# Shaping a minibinder for a GntR-type helix-turn-helix protein

The target, an HTH gntR-type domain-containing protein from Bacillaceae: MNVKVNRKSKIPYYQQLTQQLLLSITTGNLKKGDHLPSIRQLAAQTNLNLHTVHKSYKELQKKGIITIKPHSRAVVSVDSSKAKTISLQQLSMSVEQILIEAYLLGIKEGQLEEMFQESLRKYYTES

The starting binder, a helical protein of 78 residues: SEELRRELLESARQDLISSLKKLRSFIKKIKKKGGKMSEDDEVEYHQIMNAIKDTRDTFAEFGEGDKFISIIEDFLNQ

Here is the predicted structure of the unmutated complex.
């Protein structure tokens, strides 16, 4: 498993691990029915604290992405199509939170549209 | 299992103590810089606080929130 945390990011390490594991399922590098490493093995491989890897696995379990059973390694519970759907649902929720905050701050629809178009130009024209 | 629970709590305890030491050193560094924080300092601060929060959540998961607070209090009295 090729997981690397970016220690120069403000994103918590457990969230980085969760994101990379979900991406691995979405891309097909991890498949439904595959066993994940034990938390001890992954902590050693990533040089992360045991409790950090545990927190990532619990987050994935809570989202229905993996199944954790006593005395067994965690198993991937979703295929790449479902993983993509889960990722898009999470992205949609994040967009909604941004819109709620913008609305409460009094940002008008036109202003918000301009902000979004500027962001799109930044990411979709720098190929 | 009770063995895994103890192992996770010990991992969190060690990480909390290490993070508190890092925070103390970080505060001394920022004071020497007149309170000015670079981009790298901002990342360092956030990761220290992320680690502390993560340990809090681990203690809370196992009903040991009082231990989290006790460790902080003991550290601050040193």
């Amino acid at each position: 498993m090729n997981v690397k945390v970016n220690r120069k990011s403000k994103i918590p390490y457990y969230q980085q691990l969760t994101q990379q594991l979900l991406l691995s399922i979405t891309t097909g590098n991890l498949k439904k029915g595959d066993h994940l490493p034990s938390i001890r093995q992954l902590a050693a491989q990533t040089n992360l604290n045991l409790h950090t890897v545990h927190k990532s696995y619990k987050e994935l379990q809570k989202k229905g992405i993996i199944t954790i059973k006593p005395h067994s390694r965690a198993v991937v519970s979703v295929d790449s199509s479902k993983a993509k759907t889960i990722s898009l649902q999470q992205l949609s929720m994040s967009v909604e939170q941004i819109l709620i905050e913008a609305y409460l701050l009094g940002i008008k629809e036109g202003q918000l549209e301009e902000m979004f178009q500027e962001s799109l130009r930044k990411y979709y024209t720098e190929s | 299992s009770e063995e895994l629970r103890r192992e996770l709590l010990e991992s969190a305890r060690q990480d909390l103590i290490s993070s508190l030491k890092k925070l103390r050193s970080f505060i001394k560094k920022i004071k020497k810089k007149g309170g000015k924080m670079s981009e790298d300092d901002e990342v360092e601060y956030h990761q220290i606080m992320n680690a502390i929060k993560d340990t809090r959540d681990t203690f809370a998961e196992f009903g040991e929130g009082d231990k989290f607070i006790s460790i902080i209090e003991d550290f601050l009295n040193q």

The site has a helical face and a loop. On the face, the binder's first helix meets target Arg40, Asn49, Leu50, His51 and His54. Its second helix reaches target His51, His54 and Lys55, and also follows the target's loop from Lys8 to Pro12, with Tyr13 and Tyr14 just beyond.

All structures and binding outcomes here are computed predictions, not measurements. Each design changes the binder and is compared with the parent sequence, the best so far.

## The rim of the helical face

What happens with asparagine in place of Ser11 and glutamine in place of Thr58? Predicted binding is reduced. In the parent sequence, Ser11 hydrogen-bonds to the backbone of target Leu50 and His51, and Thr58 to target His51. The new design cannot be placed reliably, so its contacts are unknown. The longer amides may not fit where small hydroxyl side chains did.

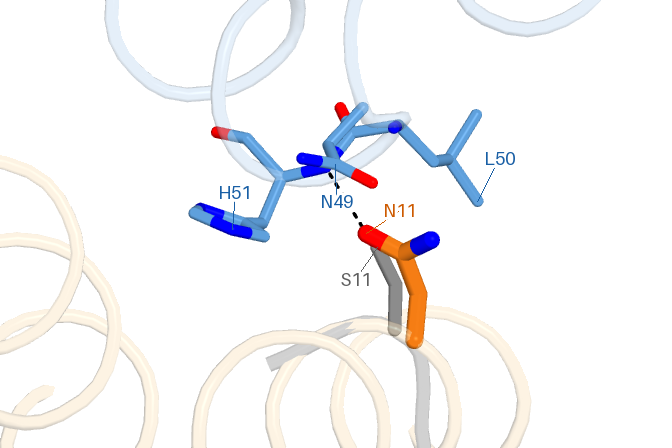
Asparagine (orange) in place of Ser11 (gray), with target Asn49, Leu50 and His51 in blue. In every panel, a dashed line is a polar contact in that particular model; a bond that most other predictions lack is treated as absent in the text.

How does the binder fare with valine in place of Leu8 and tyrosine in place of Ala12? The pair is predicted to destabilize the complex greatly. Leu8 rests against target Leu50 and His54, and Ala12 against target His51, but no dependable arrangement emerges afterward. Valine may fall short, tyrosine may crowd the histidine, or both.

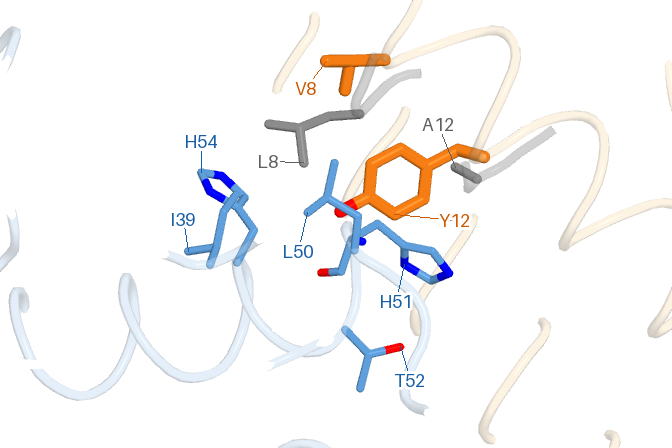
Valine in place of Leu8 and tyrosine in place of Ala12, overlaid on the parent's pose near target Leu50, His51 and His54.

What about methionine in place of Glu61 and lysine in place of Asp66? Predicted binding is improved, and this design becomes the parent sequence. Glu61 hydrogen-bonds to target His54, whereas Met61 lies against it, as a flexible sulfur-containing side chain readily does with a ring. Position 66, on the third helix, has no lasting target contact before or after. Either change could be responsible.

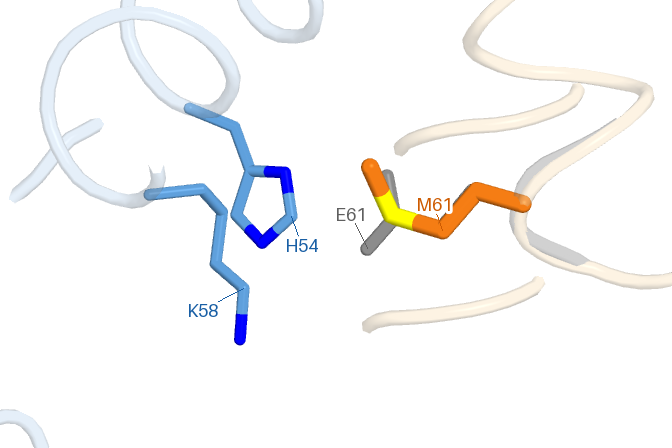
Methionine in place of Glu61, beside target His54 and Lys58.

## The target's loop and the patch around its Leu50

What follows from tyrosine in place of Ala12 together with phenylalanine in place of Gln47? Predicted binding is sharply reduced. Gln47 hydrogen-bonds to the backbone of target Ser9 and Ile11 and leans on target Tyr13. A phenyl ring cannot make those bonds, and the binder's position becomes uncertain. Tyr12 has already appeared in a weakened design, so it may contribute too.

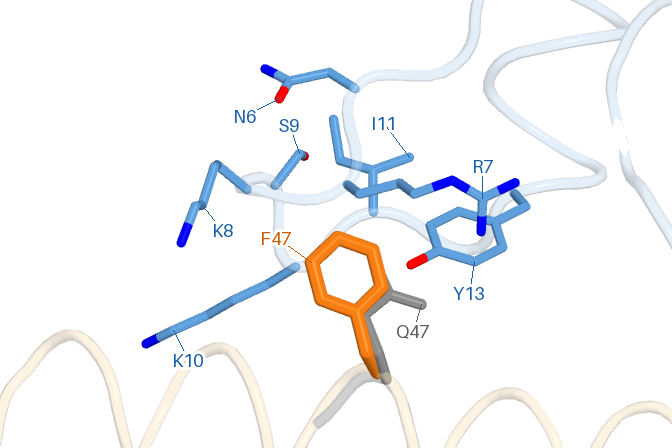
Phenylalanine in place of Gln47, overlaid on the parent's pose near target Ser9, Ile11 and Tyr13.

How does the complex respond to glutamate in place of Asp40 and methionine in place of Gln47? It is predicted to be strongly destabilized, with no trustworthy binding geometry. Asp40 only grazes target Lys8, so suspicion falls on position 47, though neither change is isolated. Methionine is about the size of glutamine but lacks the amide that bonds to the target's backbone.

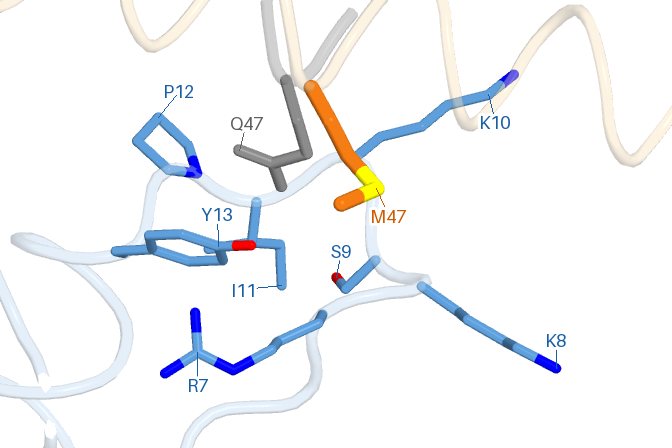
Methionine in place of Gln47, along the target stretch from Arg7 to Tyr13.

What does lysine in place of Leu8 do? It greatly reduces predicted binding, and the binder finds no clear position. Leu8 offers a hydrocarbon surface to target Leu50 and His54. Lysine would bring a charge into that patch, probably giving up favorable contact with water for little return.

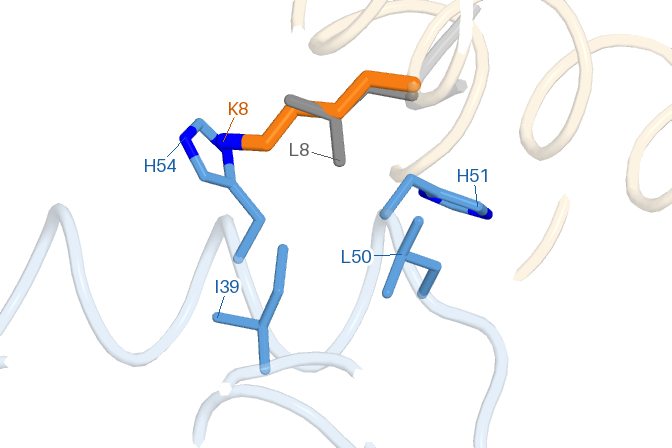
Lysine in place of Leu8, overlaid on the parent's pose among target Ile39, Leu50, His51 and His54.

And methionine in place of Val43? This change is predicted to destabilize the complex severely. Val43 nestles against target Lys8 and Lys10, whose side chains are hydrocarbon up to their charged tips. The new contacts cannot be read with confidence. Since methionine is also nonpolar, its length or flexibility may be the difficulty.

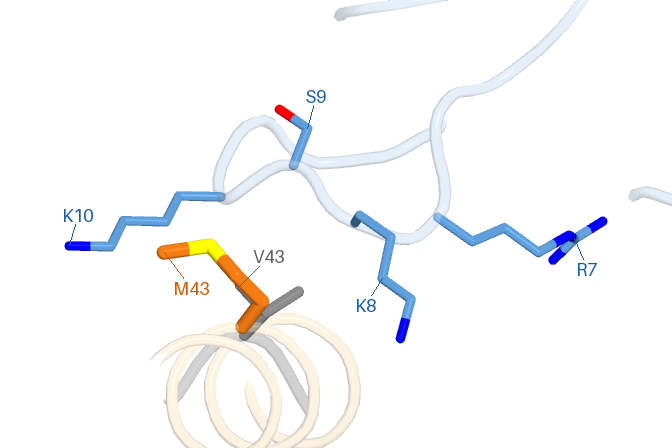
Methionine in place of Val43, next to target Lys8 and Lys10.

What comes of tryptophan in place of Glu7 and isoleucine in place of Leu8? Predicted binding is essentially unchanged, and the parent sequence stays. Trp7 lies against target Arg40, replacing a salt bridge. Ile8 keeps leucine's contacts with target Leu50 and His54 and adds His51. Elsewhere, binder Ser11, Met61 and Phe62 gain packing against target Leu50, Lys58 and His54 respectively, while Thr58 loses its hydrogen bond to target His51. Gains and losses may cancel.

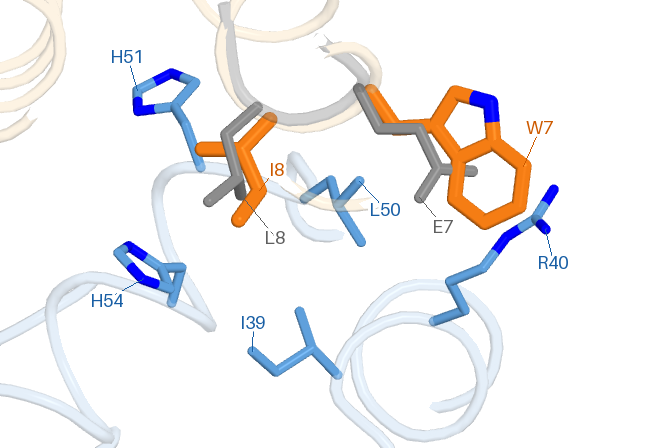
Isoleucine in place of Leu8 and tryptophan in place of Glu7, with target Arg40, Leu50, His51 and His54.

Where do alanine in place of Leu8 and valine in place of Glu42 lead? Predicted binding is much reduced, and the modelled complex is unreliable. Glu42 merely brushes target Lys10, whereas alanine removes most of the side chain that covers target Leu50 and His54. That gap is the likelier cause, although Val42 is not ruled out.

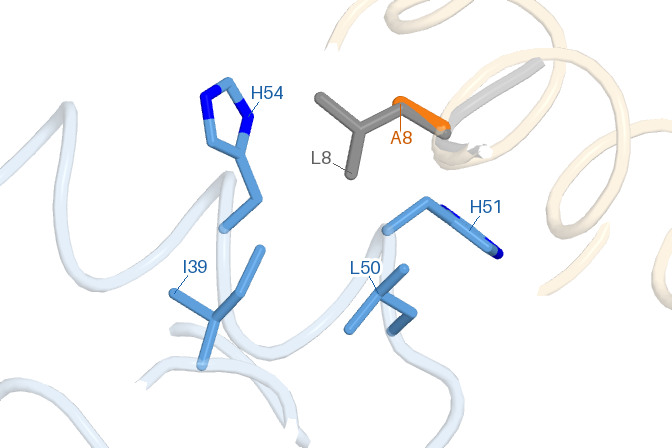
Alanine in place of Leu8, overlaid on the parent's pose near target Leu50 and His54.

What is the effect of isoleucine in place of Glu7 and phenylalanine in place of Val43? Together they are predicted to destabilize the complex greatly, leaving no well-defined placement. Isoleucine cannot form the salt bridge to target Arg40, and phenylalanine may be too bulky beside target Lys8 and Lys10, in keeping with the Met43 design.

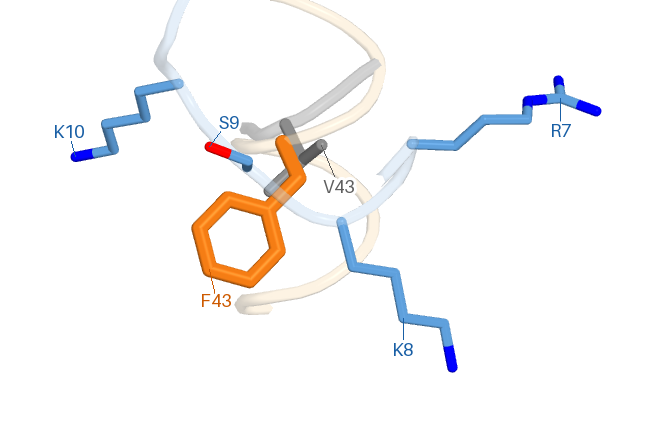
Phenylalanine in place of Val43, by the target loop from Arg7 to Lys10.

What does isoleucine in place of Leu8 do alone? It is predicted to stabilize the complex and joins the parent sequence. Isoleucine has leucine's size but branches closer to the backbone, and here it touches target Ile39 and His51 as well as Leu50 and His54. Binder Leu4, Ser11 and Met61 gain packing against target Ile39, Leu50 and Lys58 respectively, though Thr58 gives up its bond to target His51. A closer fit plausibly explains the gain, and Trp7 seems to have offset it earlier.

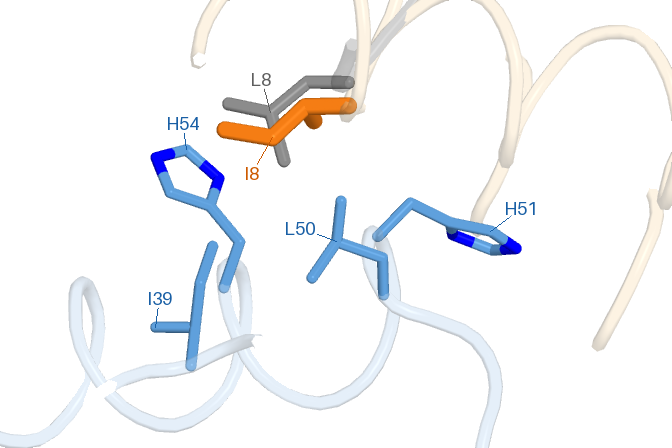
Isoleucine in place of Leu8, among target Ile39, Leu50, His51 and His54.

What happens with leucine in place of Ile8 and aspartate in place of Lys66, both starting residues? Predicted binding is greatly reduced. Leu8 retains target Leu50, His51 and His54 but misses Ile39. The packing just gained by Leu4, Ser11 and Met61 disappears, and Thr58 bonds to target His51 again. This drop exceeds the gain from Ile8 alone, suggesting that Lys66 matters too. Contacts do not explain why, since neither residue at 66 steadily touches the target.

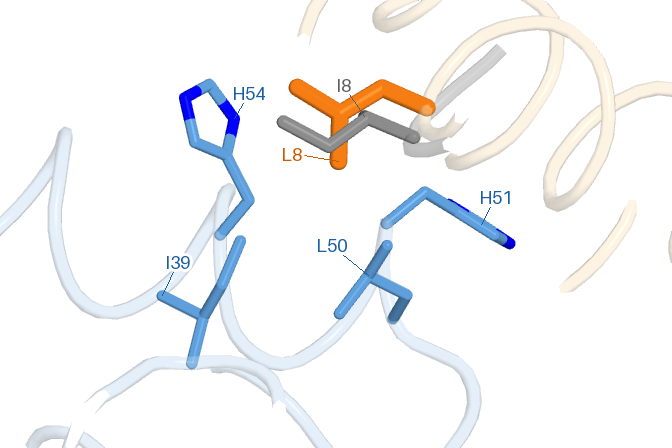
Leucine in place of Ile8, with target Ile39, Leu50, His51 and His54.

## The middle of the site and its flanks

How does the design fare with leucine in place of Ile52 and glutamate in place of Asp54? Predicted binding is improved, and both changes are carried forward. Asp54 touches target Tyr14 and forms a salt bridge with target Lys55. The longer Glu54 instead lies against target His51, Thr52 and Lys55 and hydrogen-bonds to Thr52. Its reach may help. Binder position 52 makes no consistent target contact in either form, but could act through the binder's own fold.

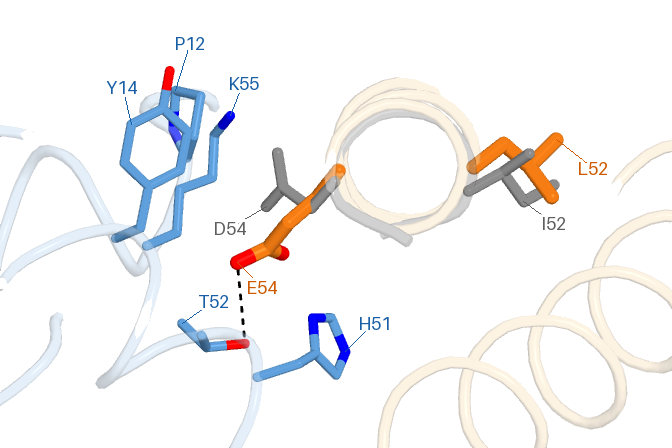
Glutamate in place of Asp54 and leucine in place of Ile52, with target Tyr14, His51, Thr52 and Lys55.

What about aspartate in place of Val43? It is predicted to destabilize the complex strongly. An acid might seem a natural partner for target Lys8 and Lys10, yet Asp43 hardly reaches them, and Gln47 loses its hydrogen bond to the backbone of target Ile11. This spot apparently favors compact nonpolar packing over an opposite charge.

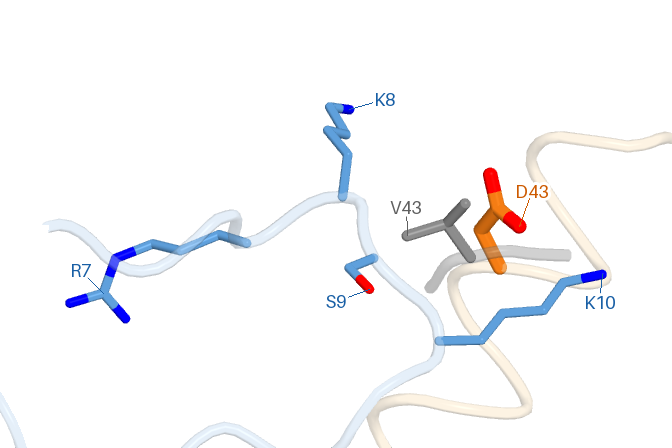
Aspartate in place of Val43, beside target Lys8 and Lys10.

What does aspartate in place of Glu7 do? Predicted binding is about unchanged, so the parent sequence keeps Glu7. Asp7 preserves the salt bridge to target Arg40 and also rests against it, which may be why either acid serves. Target His51 gains hydrogen bonds from binder Ser11 and the Ala12 backbone, plus contact with binder Thr55, but loses its packing with Ser11. Binder Asp15 also stops packing against target Asn49.

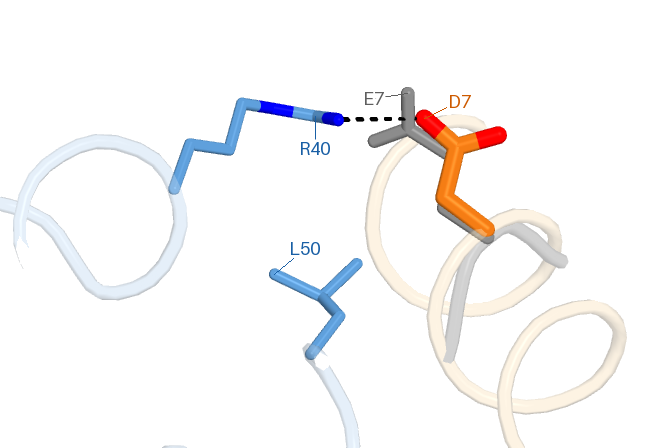
Aspartate in place of Glu7, with target Arg40 and Leu50.

What follows from glutamate in place of Gln47 and leucine in place of Phe62? Predicted binding is heavily reduced. Glu47 hydrogen-bonds to target Tyr13 but loses the backbone bonds to target Ser9 and Ile11, perhaps because a carboxylate, unlike an amide, cannot donate a hydrogen bond. Phe62 touches target His54 in the parent sequence; Leu62 does not, and Met61 loses that contact too. Either site could account for the result.

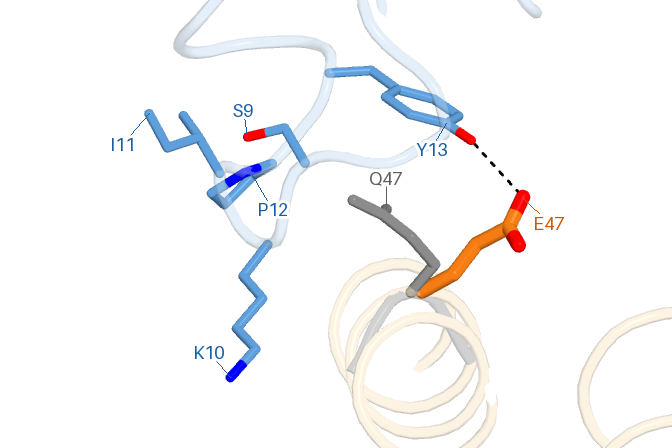
Glutamate in place of Gln47, near target Ser9, Ile11 and Tyr13.

How does the complex respond to alanine in place of both Val43 and Glu54? It is predicted to be greatly destabilized. Ala43 keeps target Lys8 but loses Lys10. Ala54 only skims target His51 and Lys55 and no longer bonds to target Thr52. Binder Thr58 regains its hydrogen bond to target His51, apparently too little to compensate for the shortened side chains.

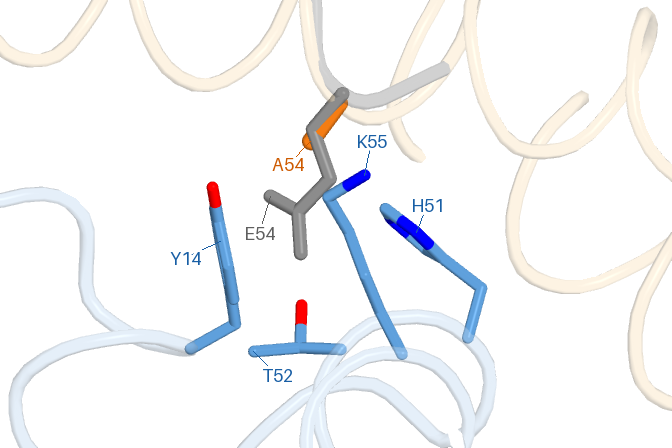
Alanine in place of Glu54, with target Tyr14, His51, Thr52 and Lys55.

What is the effect of glutamine in place of Ile8? Predicted binding is sharply reduced, and the change is not kept. Ile8 fits among target Ile39, Leu50, His51 and His54, whereas the glutamine design has no reliable placement. As with lysine, a polar tip probably suits this largely nonpolar patch poorly.

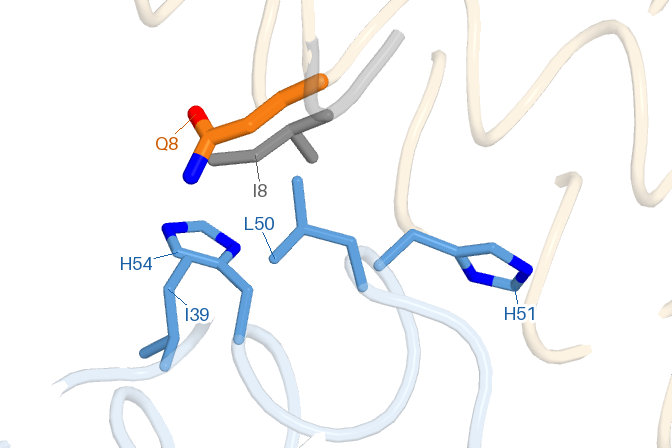
Glutamine in place of Ile8, overlaid on the parent's pose among target Ile39, Leu50, His51 and His54.

## The whole interface

The best design has isoleucine in place of Leu8, leucine in place of Ile52, glutamate in place of Asp54, methionine in place of Glu61 and lysine in place of Asp66. Its predicted binding is greatly improved over the start, and its interface is modelled with confidence.

Its sequence: SEELRREILESARQDLISSLKKLRSFIKKIKKKGGKMSEDDEVEYHQIMNALKETRDTFAMFGEGKKFISIIEDFLNQ

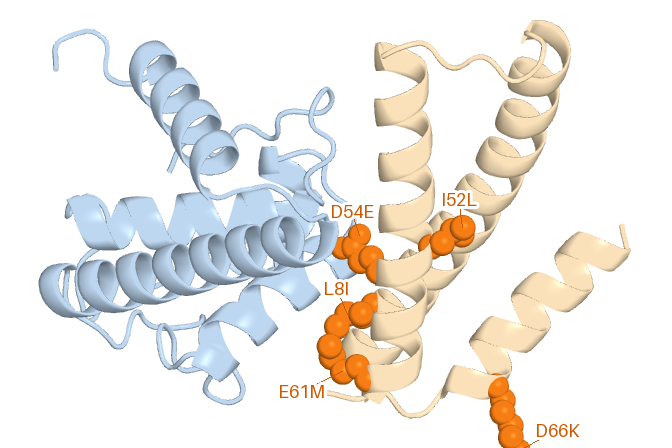
The final complex, with the target pale blue, the binder pale orange and side chains that differ from the start as orange spheres.

On the helical face, the predictions favor a branched nonpolar residue at binder position 8, with isoleucine ahead of leucine, and either acid at position 7 opposite target Arg40. They also favor designs with Glu54 reaching target Thr52 and Met61 against target His54, although these arrive with Leu52 and Lys66 and share the credit. The best design retains small Ser11 and Ala12 beside target His51, and aromatic Phe62 on target His54, though none is changed alone. Binder Asp15 hydrogen-bonds to target Asn49 and His51 but is untested.

Along the loop, the predictions favor compact valine at binder position 43 and, judging from paired changes, a glutamine amide at 47 to bond with the target's backbone. Binder His46 and Asn50 also hold this loop but are never varied.

The clearest things to avoid are lysine or glutamine at position 8 and methionine or aspartate at 43. Paired changes also caution against shrinking positions 8, 43 or 54, enlarging 12, or replacing Gln47. In these predictions, the target favors closely fitted nonpolar side chains, with the hydrogen bonds to its backbone preserved.